Substitutions in a minibinder against a DinB-like protein

The target is a DinB-like domain-containing protein from Flavobacteriaceae: MEYTFDICLKNRHLLERFIKSHTLEELNKIPDGFNNNIIWNIGHSIATQQLLTYGLSGLTPSVSMEFINSYKKGTKPERDVTQEEVCLMHEMLFDTLKTLQRDYKAGIFKDFKEYTLSTTGGTLSKVEHGLDFNNFHEGLHLGCIIQLSKLVKD

The starting binder has 85 residues: GDELRKRFEETYNELKNLYDSGYFDGFNGGDDEELEKEANEIIELIVFILEYVEKNKDDFSDEEKEEYEKLMPKIFYKIIGYLIE

This is the structural model for those sequences.
């Protein structure tokens, strides 16, 4: 799993670059034809990792349930996030990964609810499958962010 | 104050009764739009419980906080298949 965690770290650094290279207004902007924004896709990436690992393992996520509820599947920005919320999310990019890697090495992921992905039809039966799919999922949302970035910068 | 505390207690007790009755065992992760809607309603109640306890932590003993917070992950685990991707 060491390589899987390295890829996740690389993805989080790419997400961090979008936070650092966009204004608060740009992070919050929902371009015509889109239902969300850059900051939502970042929050969604954080929330979904927590669900695919802690959630499917019956463990308490390392972010609040309010955060998960705000960024889970089917949500959209209902208001602009504040600069303070962006700063917290920036910290969460790395704090969530650090905590997850520590907990994985500690062996706390014992039970796992079998879950069939609606996106691929693949079945997750252990936390390592959730970690592998999470890298794919974060890549999809990074692609969304790249397109949103082009629209809000123009 | 007392109205929000009453709503908290009623919400917790309803979730507990549903959990103890096996209501959430029907959330098997299939493609069911009605169960998905219910799961999203249930997570709102879970968030309400957890946020109330956190915001009013001085009003609760450690034992009470553990009681109120212990059930929420168990319910969440039952409904999670409707909340992912």
């Amino acid at each position: 799993m060491e390589y899987t965690f390295d890829i996740c770290l690389k993805n989080r650094h790419l997400l961090e670059r979008f936070i650092k290279s966009h204004t608060l207004e740009e992070l919050n902007k929902i371009p015509d034809g889109f239902n969300n924004n850059i900051i939502w896709n970042i929050g969604h990436s954080i929330a979904t990792q927590q669900l695919l690992t802690y959630g499917l393992s019956g463990l308490t996520p390392s972010v609040s349930m309010e955060f998960i509820n705000s960024y889970k599947k089917g949500t959209k920005p209902e208001r602009d996030v504040t600069q303070e919320e962006v700063c917290l999310m920036h910290e969460m990019l790395f704090d969530t990964l650090k905590t997850l890697q520590r907990d994985y090495k500690a062996g706390i992921f014992k039970d796992f609810k079998e879950y069939t992905l609606s996106t691929t039809g693949g079945t997750l039966s252990k936390v390592e499958h959730g970690l592998d799919f999470n890298n794919f999922h974060e890549g999809l949302h990074l692609g969304c962010i790249i397109q949103l970035s082009k629209l809000v910068k123009d | 104050g007392d109205e929000l505390r009453k709503r908290f207690e009623e919400t917790y007790n309803e979730l507990k009764n549903l959990y103890d009755s096996g209501y959430f065992d029907g959330f098997n992760g299939g493609d069911d739009e009605e169960l998905e809607k219910e799961a999203n309603e249930i997570i709102e109640l879970i968030v309400f419980i957890l946020e109330y306890v956190e915001k009013n932590k001085d009003d609760f003993s450690d034992e009470e906080k553990e009681e109120y917070e212990k059930l929420m992950p168990k319910i969440f685990y039952k409904i999670i298949g409707y909340l992912i991707e």

The binder's second helix lies against target M65, E66, N69 and K72. Its third helix crosses target L51, G55 and L56, and its tail reaches the target's strand and loop from Y115 to T119. All structures and effects on binding are computed, not measured.

1. P73L replaces a third-helix proline that only grazes target T60. The substitution is predicted to be very helpful and becomes the baseline. Leucine rests against target G58, L59 and T60, probably covering loop surface that proline could not reach.

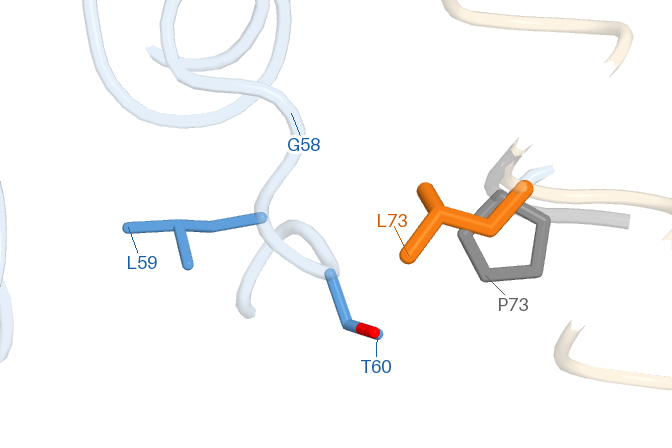
P73L beside target G58, L59 and T60, with the old side chain gray, the new one orange and target residues blue. Here and below, any dashes link polar atoms that lie close in one sampled model; the text goes by what most predictions agree on, which may be fewer bonds.

2. I43G/E85A removes an isoleucine lying on target M65, N69 and K72, and the terminal glutamate, which hydrogen-bonds to target Y115, S118 and T119. The pair is predicted to be very harmful. No reliable complex emerges, and either lost side chain could be responsible.

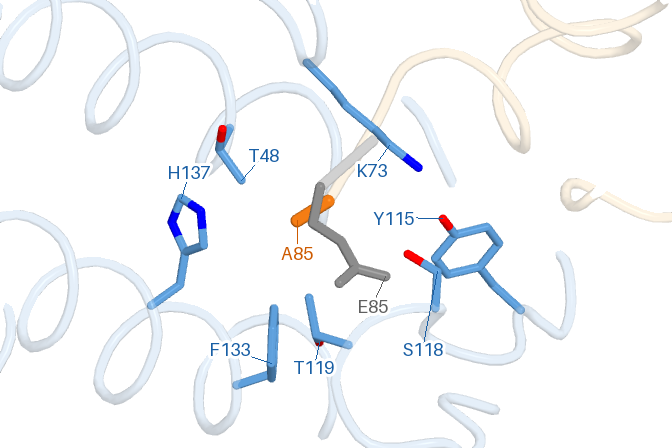
E85A with target Y115, S118 and T119.

3. E51Q neutralizes a glutamate close to the like charge of target E66. It is predicted to be harmless but no improvement, so E51 stays. Glutamine hydrogen-bonds to E66, yet the original repulsion apparently costs little.

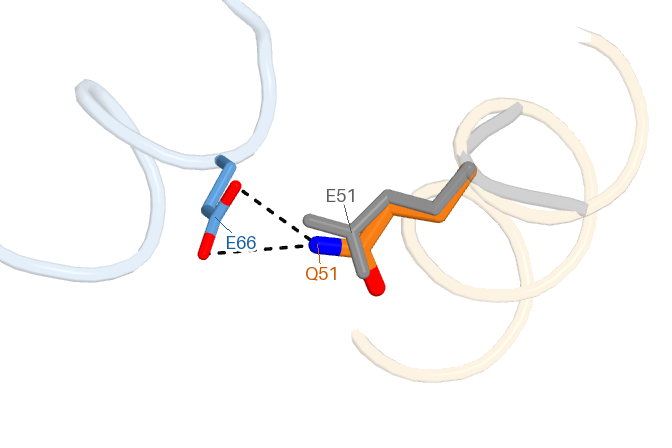
E51Q beside target E66.

4. I80V/G81P changes an isoleucine on target L51, G55 and L56, and a glycine that brushes target Y115. Predicted to be helpful, both substitutions join the baseline. Valine gives up L51, which binder L83 picks up, while proline meets target K113 and Y115. The new packing may outweigh the hydrogen bonds that binder Y77 and K78 lose to K113, though neither substitution can be credited alone.

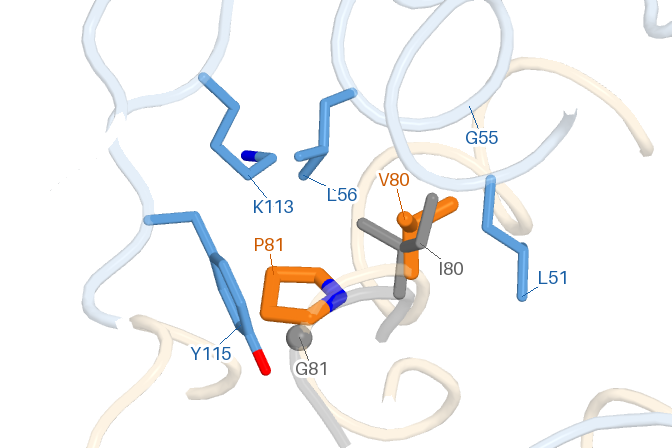
I80V/G81P with target L51, G55, L56, K113 and Y115.

5. N40D puts a charge on the second-helix asparagine that hydrogen-bonds to target K72. The change is predicted to be neutral and is not kept. Aspartate forms a salt bridge with K72, perhaps worth no more than the hydrogen bond once water competes for the charges.

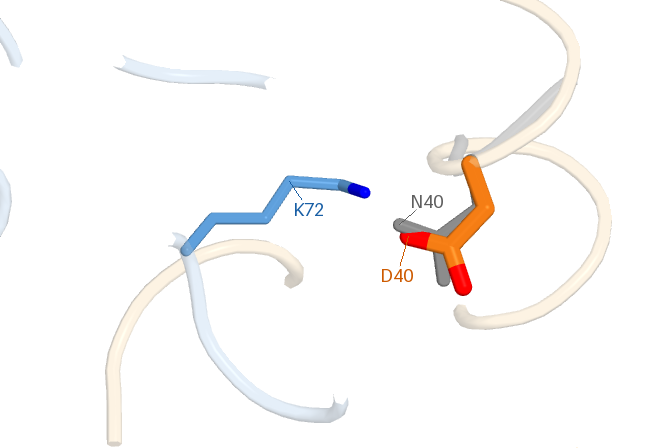
N40D beside target K72.

6. N40P/L50R alters that same asparagine and a leucine resting on target M65. This variant is predicted to be strongly harmful, and the binder cannot be placed with confidence. Proline may disrupt the helix, and arginine brings charge to a nonpolar contact.

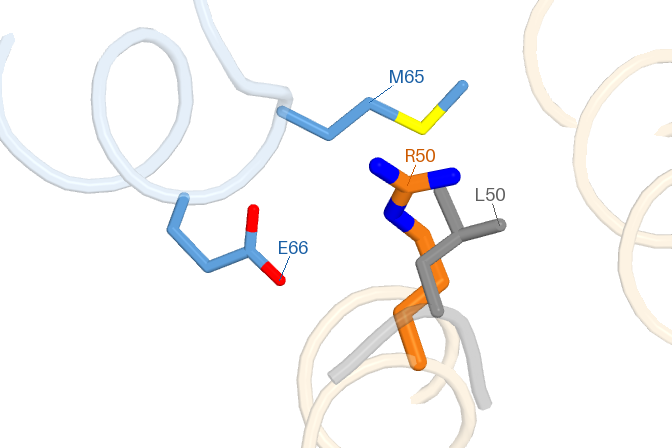
L50R with target M65 and E66.

7. In V80P/I84V, the valine sits on target G55 and L56, and the tail isoleucine among target L51, L52, L56 and Y115. Together the substitutions are predicted to be very harmful. With no dependable model, one can only suspect that consecutive prolines distort the helix or that valine underfills the hydrophobic site.

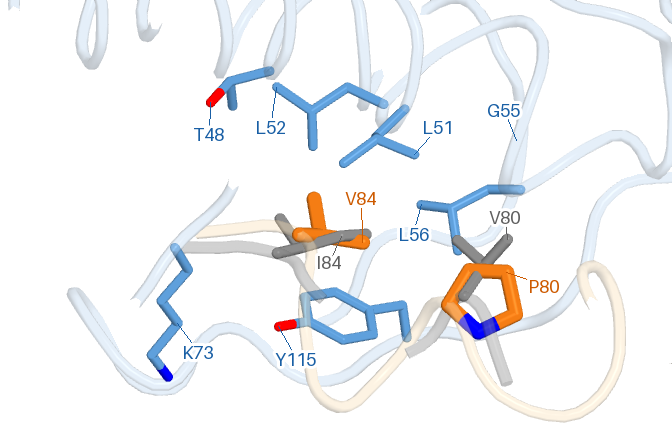
V80P/I84V with target L51, L52, G55, L56 and Y115.

8. E44V/Y77L replaces a glutamate hydrogen-bonded to target N69 and a tyrosine spanning target L56, S57, G58 and K113. The result is predicted to be highly harmful. Valine hardly reaches N69, and leucine keeps only G58. The loss of a polar bond, of the ring's broad coverage, or of both could explain it.

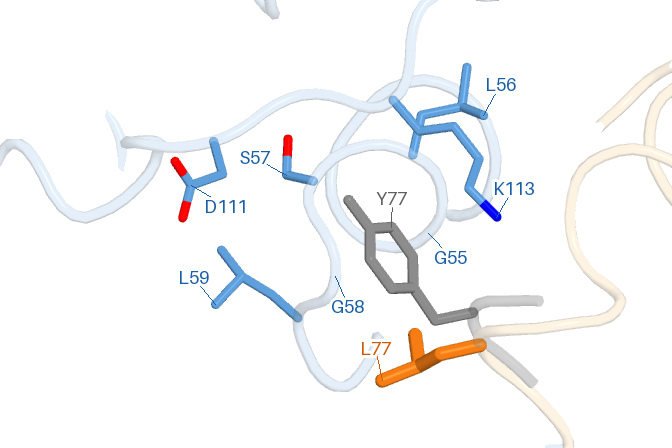
Y77L with target L56, S57, G58 and K113.

9. I46M/E85L changes an isoleucine at the fringe of target M65 and the glutamate bonded to target Y115, S118 and T119. It is predicted to be very harmful, leaving no credible binding mode. Leucine's side chain cannot hydrogen-bond, which makes it the likelier cause, although methionine is not cleared.

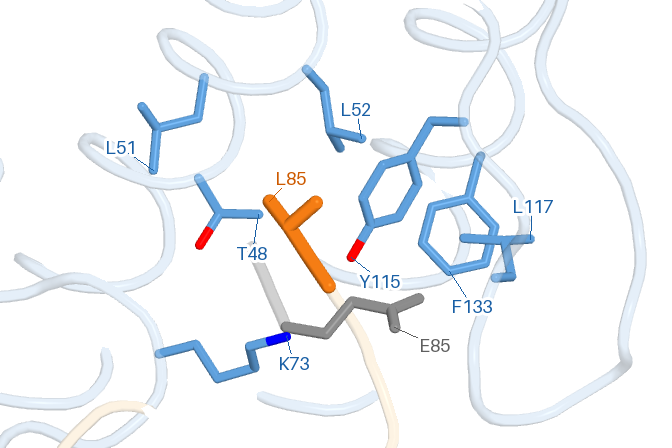
E85L with target L51, L52, Y115 and L117.

10. Y77E/E85I takes the ring off target L56 to G58 and K113, and the carboxylate away from target Y115, S118 and T119. This combination is predicted to be strongly harmful. Binder E77 touches only G58, forming no salt bridge with K113. Isoleucine lies against target T119, F133 and H137 without the hydrogen bonds, so both positions plausibly suffer.

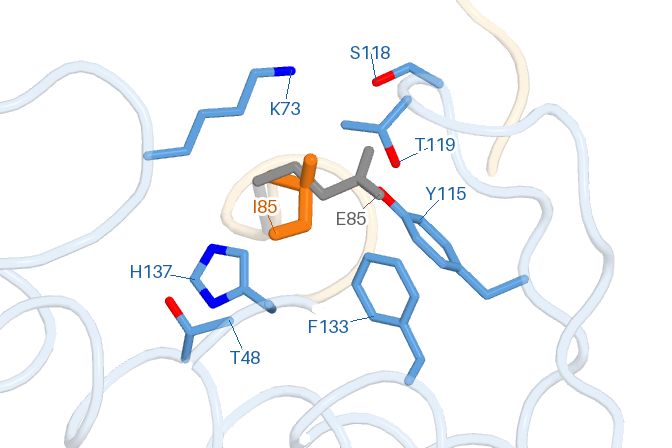
E85I with target T119, F133 and H137.

11. Y77W/L83F changes the same tyrosine and a third-helix leucine that contacts target L51 and K72, with a backbone hydrogen bond to target K73. The pair is predicted to be helpful and is carried forward. Tryptophan hydrogen-bonds to the target's L56 backbone and lies along S57, G58, D111 and K113, while phenylalanine keeps the leucine's partners. Larger rings may fit these surfaces better, but their contributions cannot be separated.

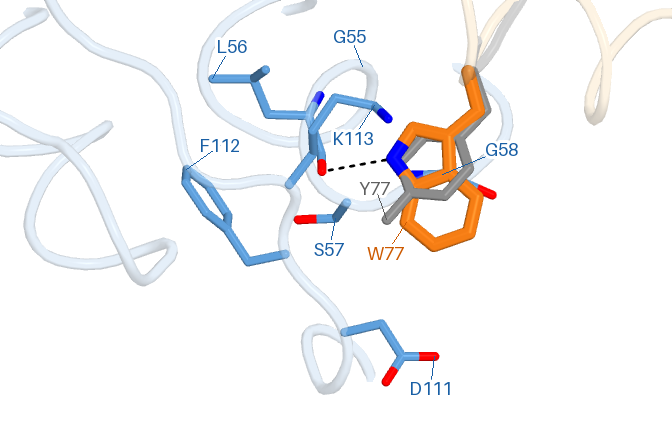
Y77W with target L56, S57, G58, D111 and K113.

12. V47L/L73N alters a second-helix valine against target M65, E66 and N69, and the leucine covering target G58 to T60. The prediction is that this is very harmful. L47 keeps the same neighbors, but N73 trades its packing for a hydrogen bond to T60, and binder I84 loses its backbone bond to target Y115. Given the gain from P73L, uncovering the loop is a likely contributor.

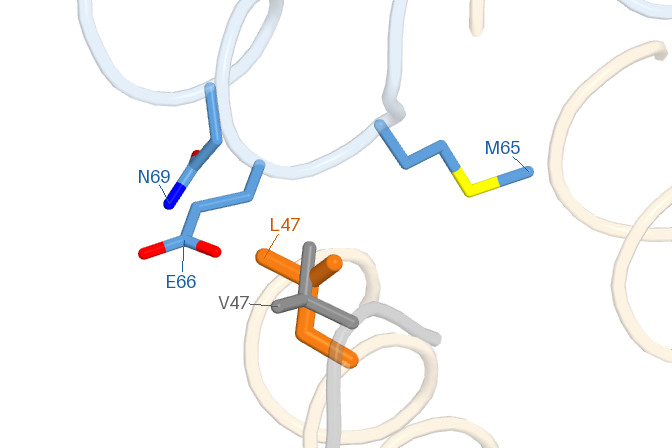
V47L with target M65, E66 and N69.

13. E36Q/F76I changes a glutamate that skims target K73 and a third-helix phenylalanine bridging target L51 and M65. The variant is predicted to be harmful. Glutamine remains peripheral, isoleucine holds only M65, and binder N40 and I43 lose touch with target K72. The shorter side chain at 76 probably cannot span both hydrophobic partners.

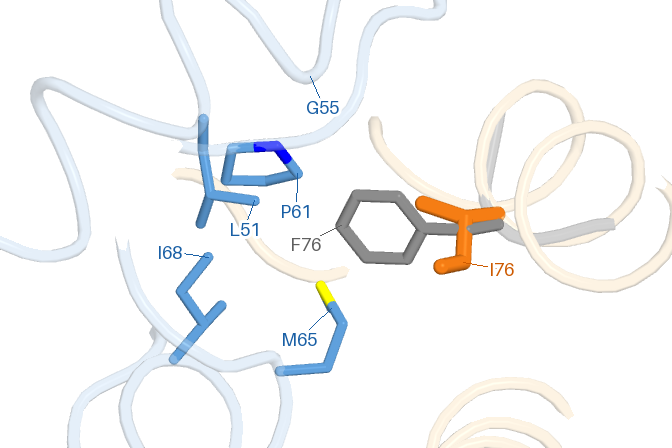
F76I with target L51, M65 and I68.

14. F76I/I84Y again replaces the ring between target L51 and M65, along with the isoleucine nestled against target L51, L52, L56 and Y115. This is predicted to be severely harmful, and no trustworthy complex forms. The drop exceeds that of the previous F76I variant, suggesting that tyrosine fits poorly at 84.

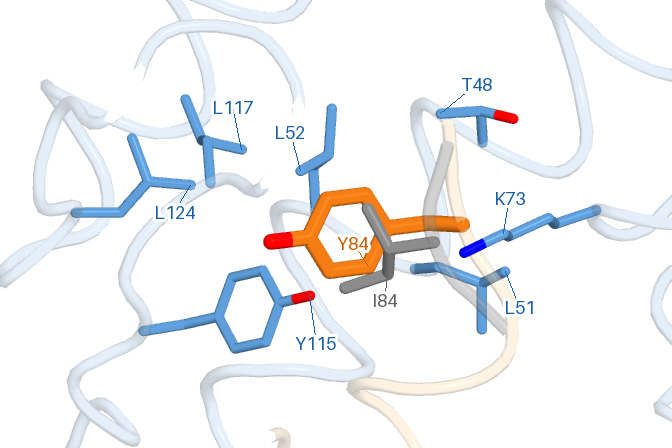
I84Y with target L51, L52, Y115 and L117.

15. V47H/F76L changes two residues that share target M65; the valine also meets E66 and N69, the phenylalanine L51. The pair is predicted to be very harmful. Histidine retains only E66 and leucine only M65, while binder F83 also leaves L51. Hydrophobic packing seems to weaken on both helices.

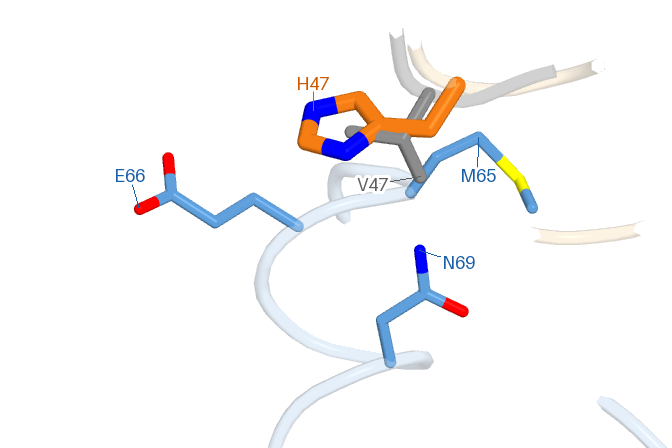
V47H with target M65, E66 and N69.

16. E85F alone replaces the glutamate that hydrogen-bonds to target Y115 and to the S118 and T119 side chains and backbone. It is predicted to be very harmful. Phenylalanine settles against target T119, F133, H137 and L140, but this packing apparently cannot replace the polar network.

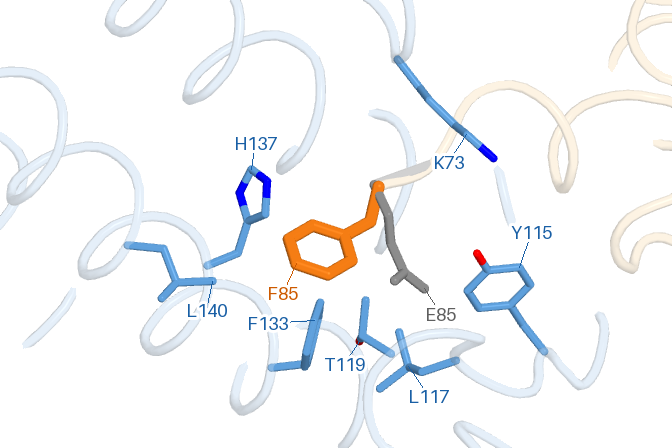
E85F with target T119, F133, H137 and L140.

17. N40W/V47Y puts large rings in place of the asparagine bonded to target K72 and the valine against target M65, E66 and N69. Their joint effect is predicted to be highly harmful. The binder's position becomes uncertain, so crowding along the second helix is only a guess.

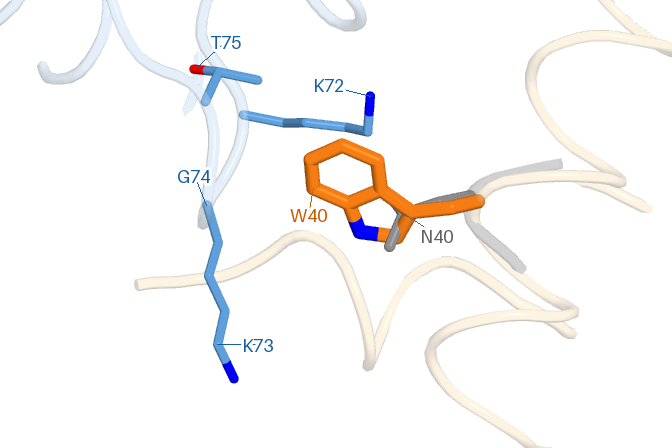
N40W with target K72, K73, G74 and T75.

18. E85W again removes the glutamate held by target Y115, S118 and T119. It is predicted to be harmful, though less so than E85F. Tryptophan contacts target K73, T119, F133, H137 and L140, and its backbone hydrogen-bonds to target H44, perhaps partly offsetting the lost bonds.

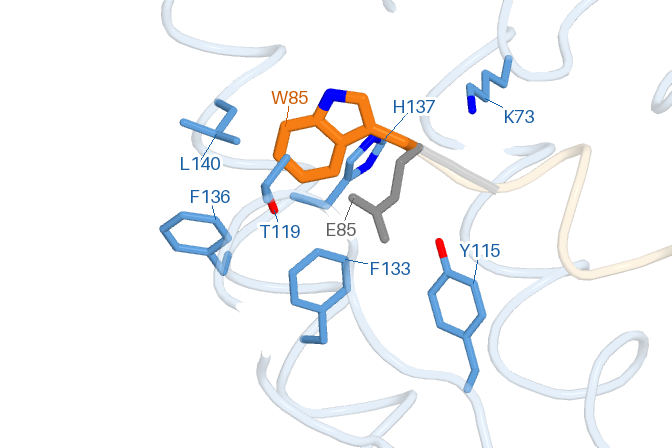
E85W with target K73, T119, F133, H137 and L140.

The best design carries P73L/Y77W/I80V/G81P/L83F and is predicted to bind far better than the start, with a confidently modelled interface: GDELRKRFEETYNELKNLYDSGYFDGFNGGDDEELEKEANEIIELIVFILEYVEKNKDDFSDEEKEEYEKLMLKIFWKIVPYFIE

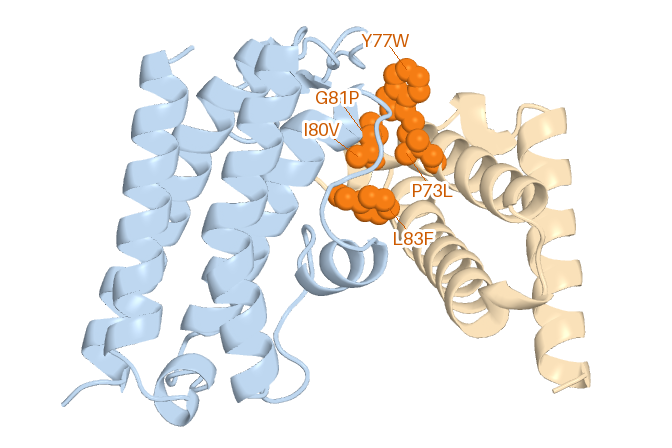
The final complex, target pale blue and binder pale orange, with side chains that differ from the start as orange spheres.

For this target, the predictions favor a hydrophobic third helix ending in a polar anchor. The clearest preferences, each shown by single substitutions, are leucine at binder 73, covering target G58 to T60, and glutamate at 85, hydrogen-bonding to target Y115, S118 and T119.

The remaining evidence comes mostly from paired changes. It favors binder F76 bridging target L51 and M65, a large aromatic at 77 along target L56 to G58 and K113, and V80 with P81. Binder F83 and I84 complete the packing around target L51. On the second helix, nonpolar I43, V47 and L50 suit target M65, and E44 supplies a hydrogen bond to target N69. Binder 40 accepts asparagine or aspartate and 51 glutamate or glutamine, with no predicted gain from better charge matching.

The predictions argue against hydrophobic residues at binder 85 and, less directly, against smaller side chains at 76 and 77, resizing I84, enlarging V47, or placing proline at 40 or 80.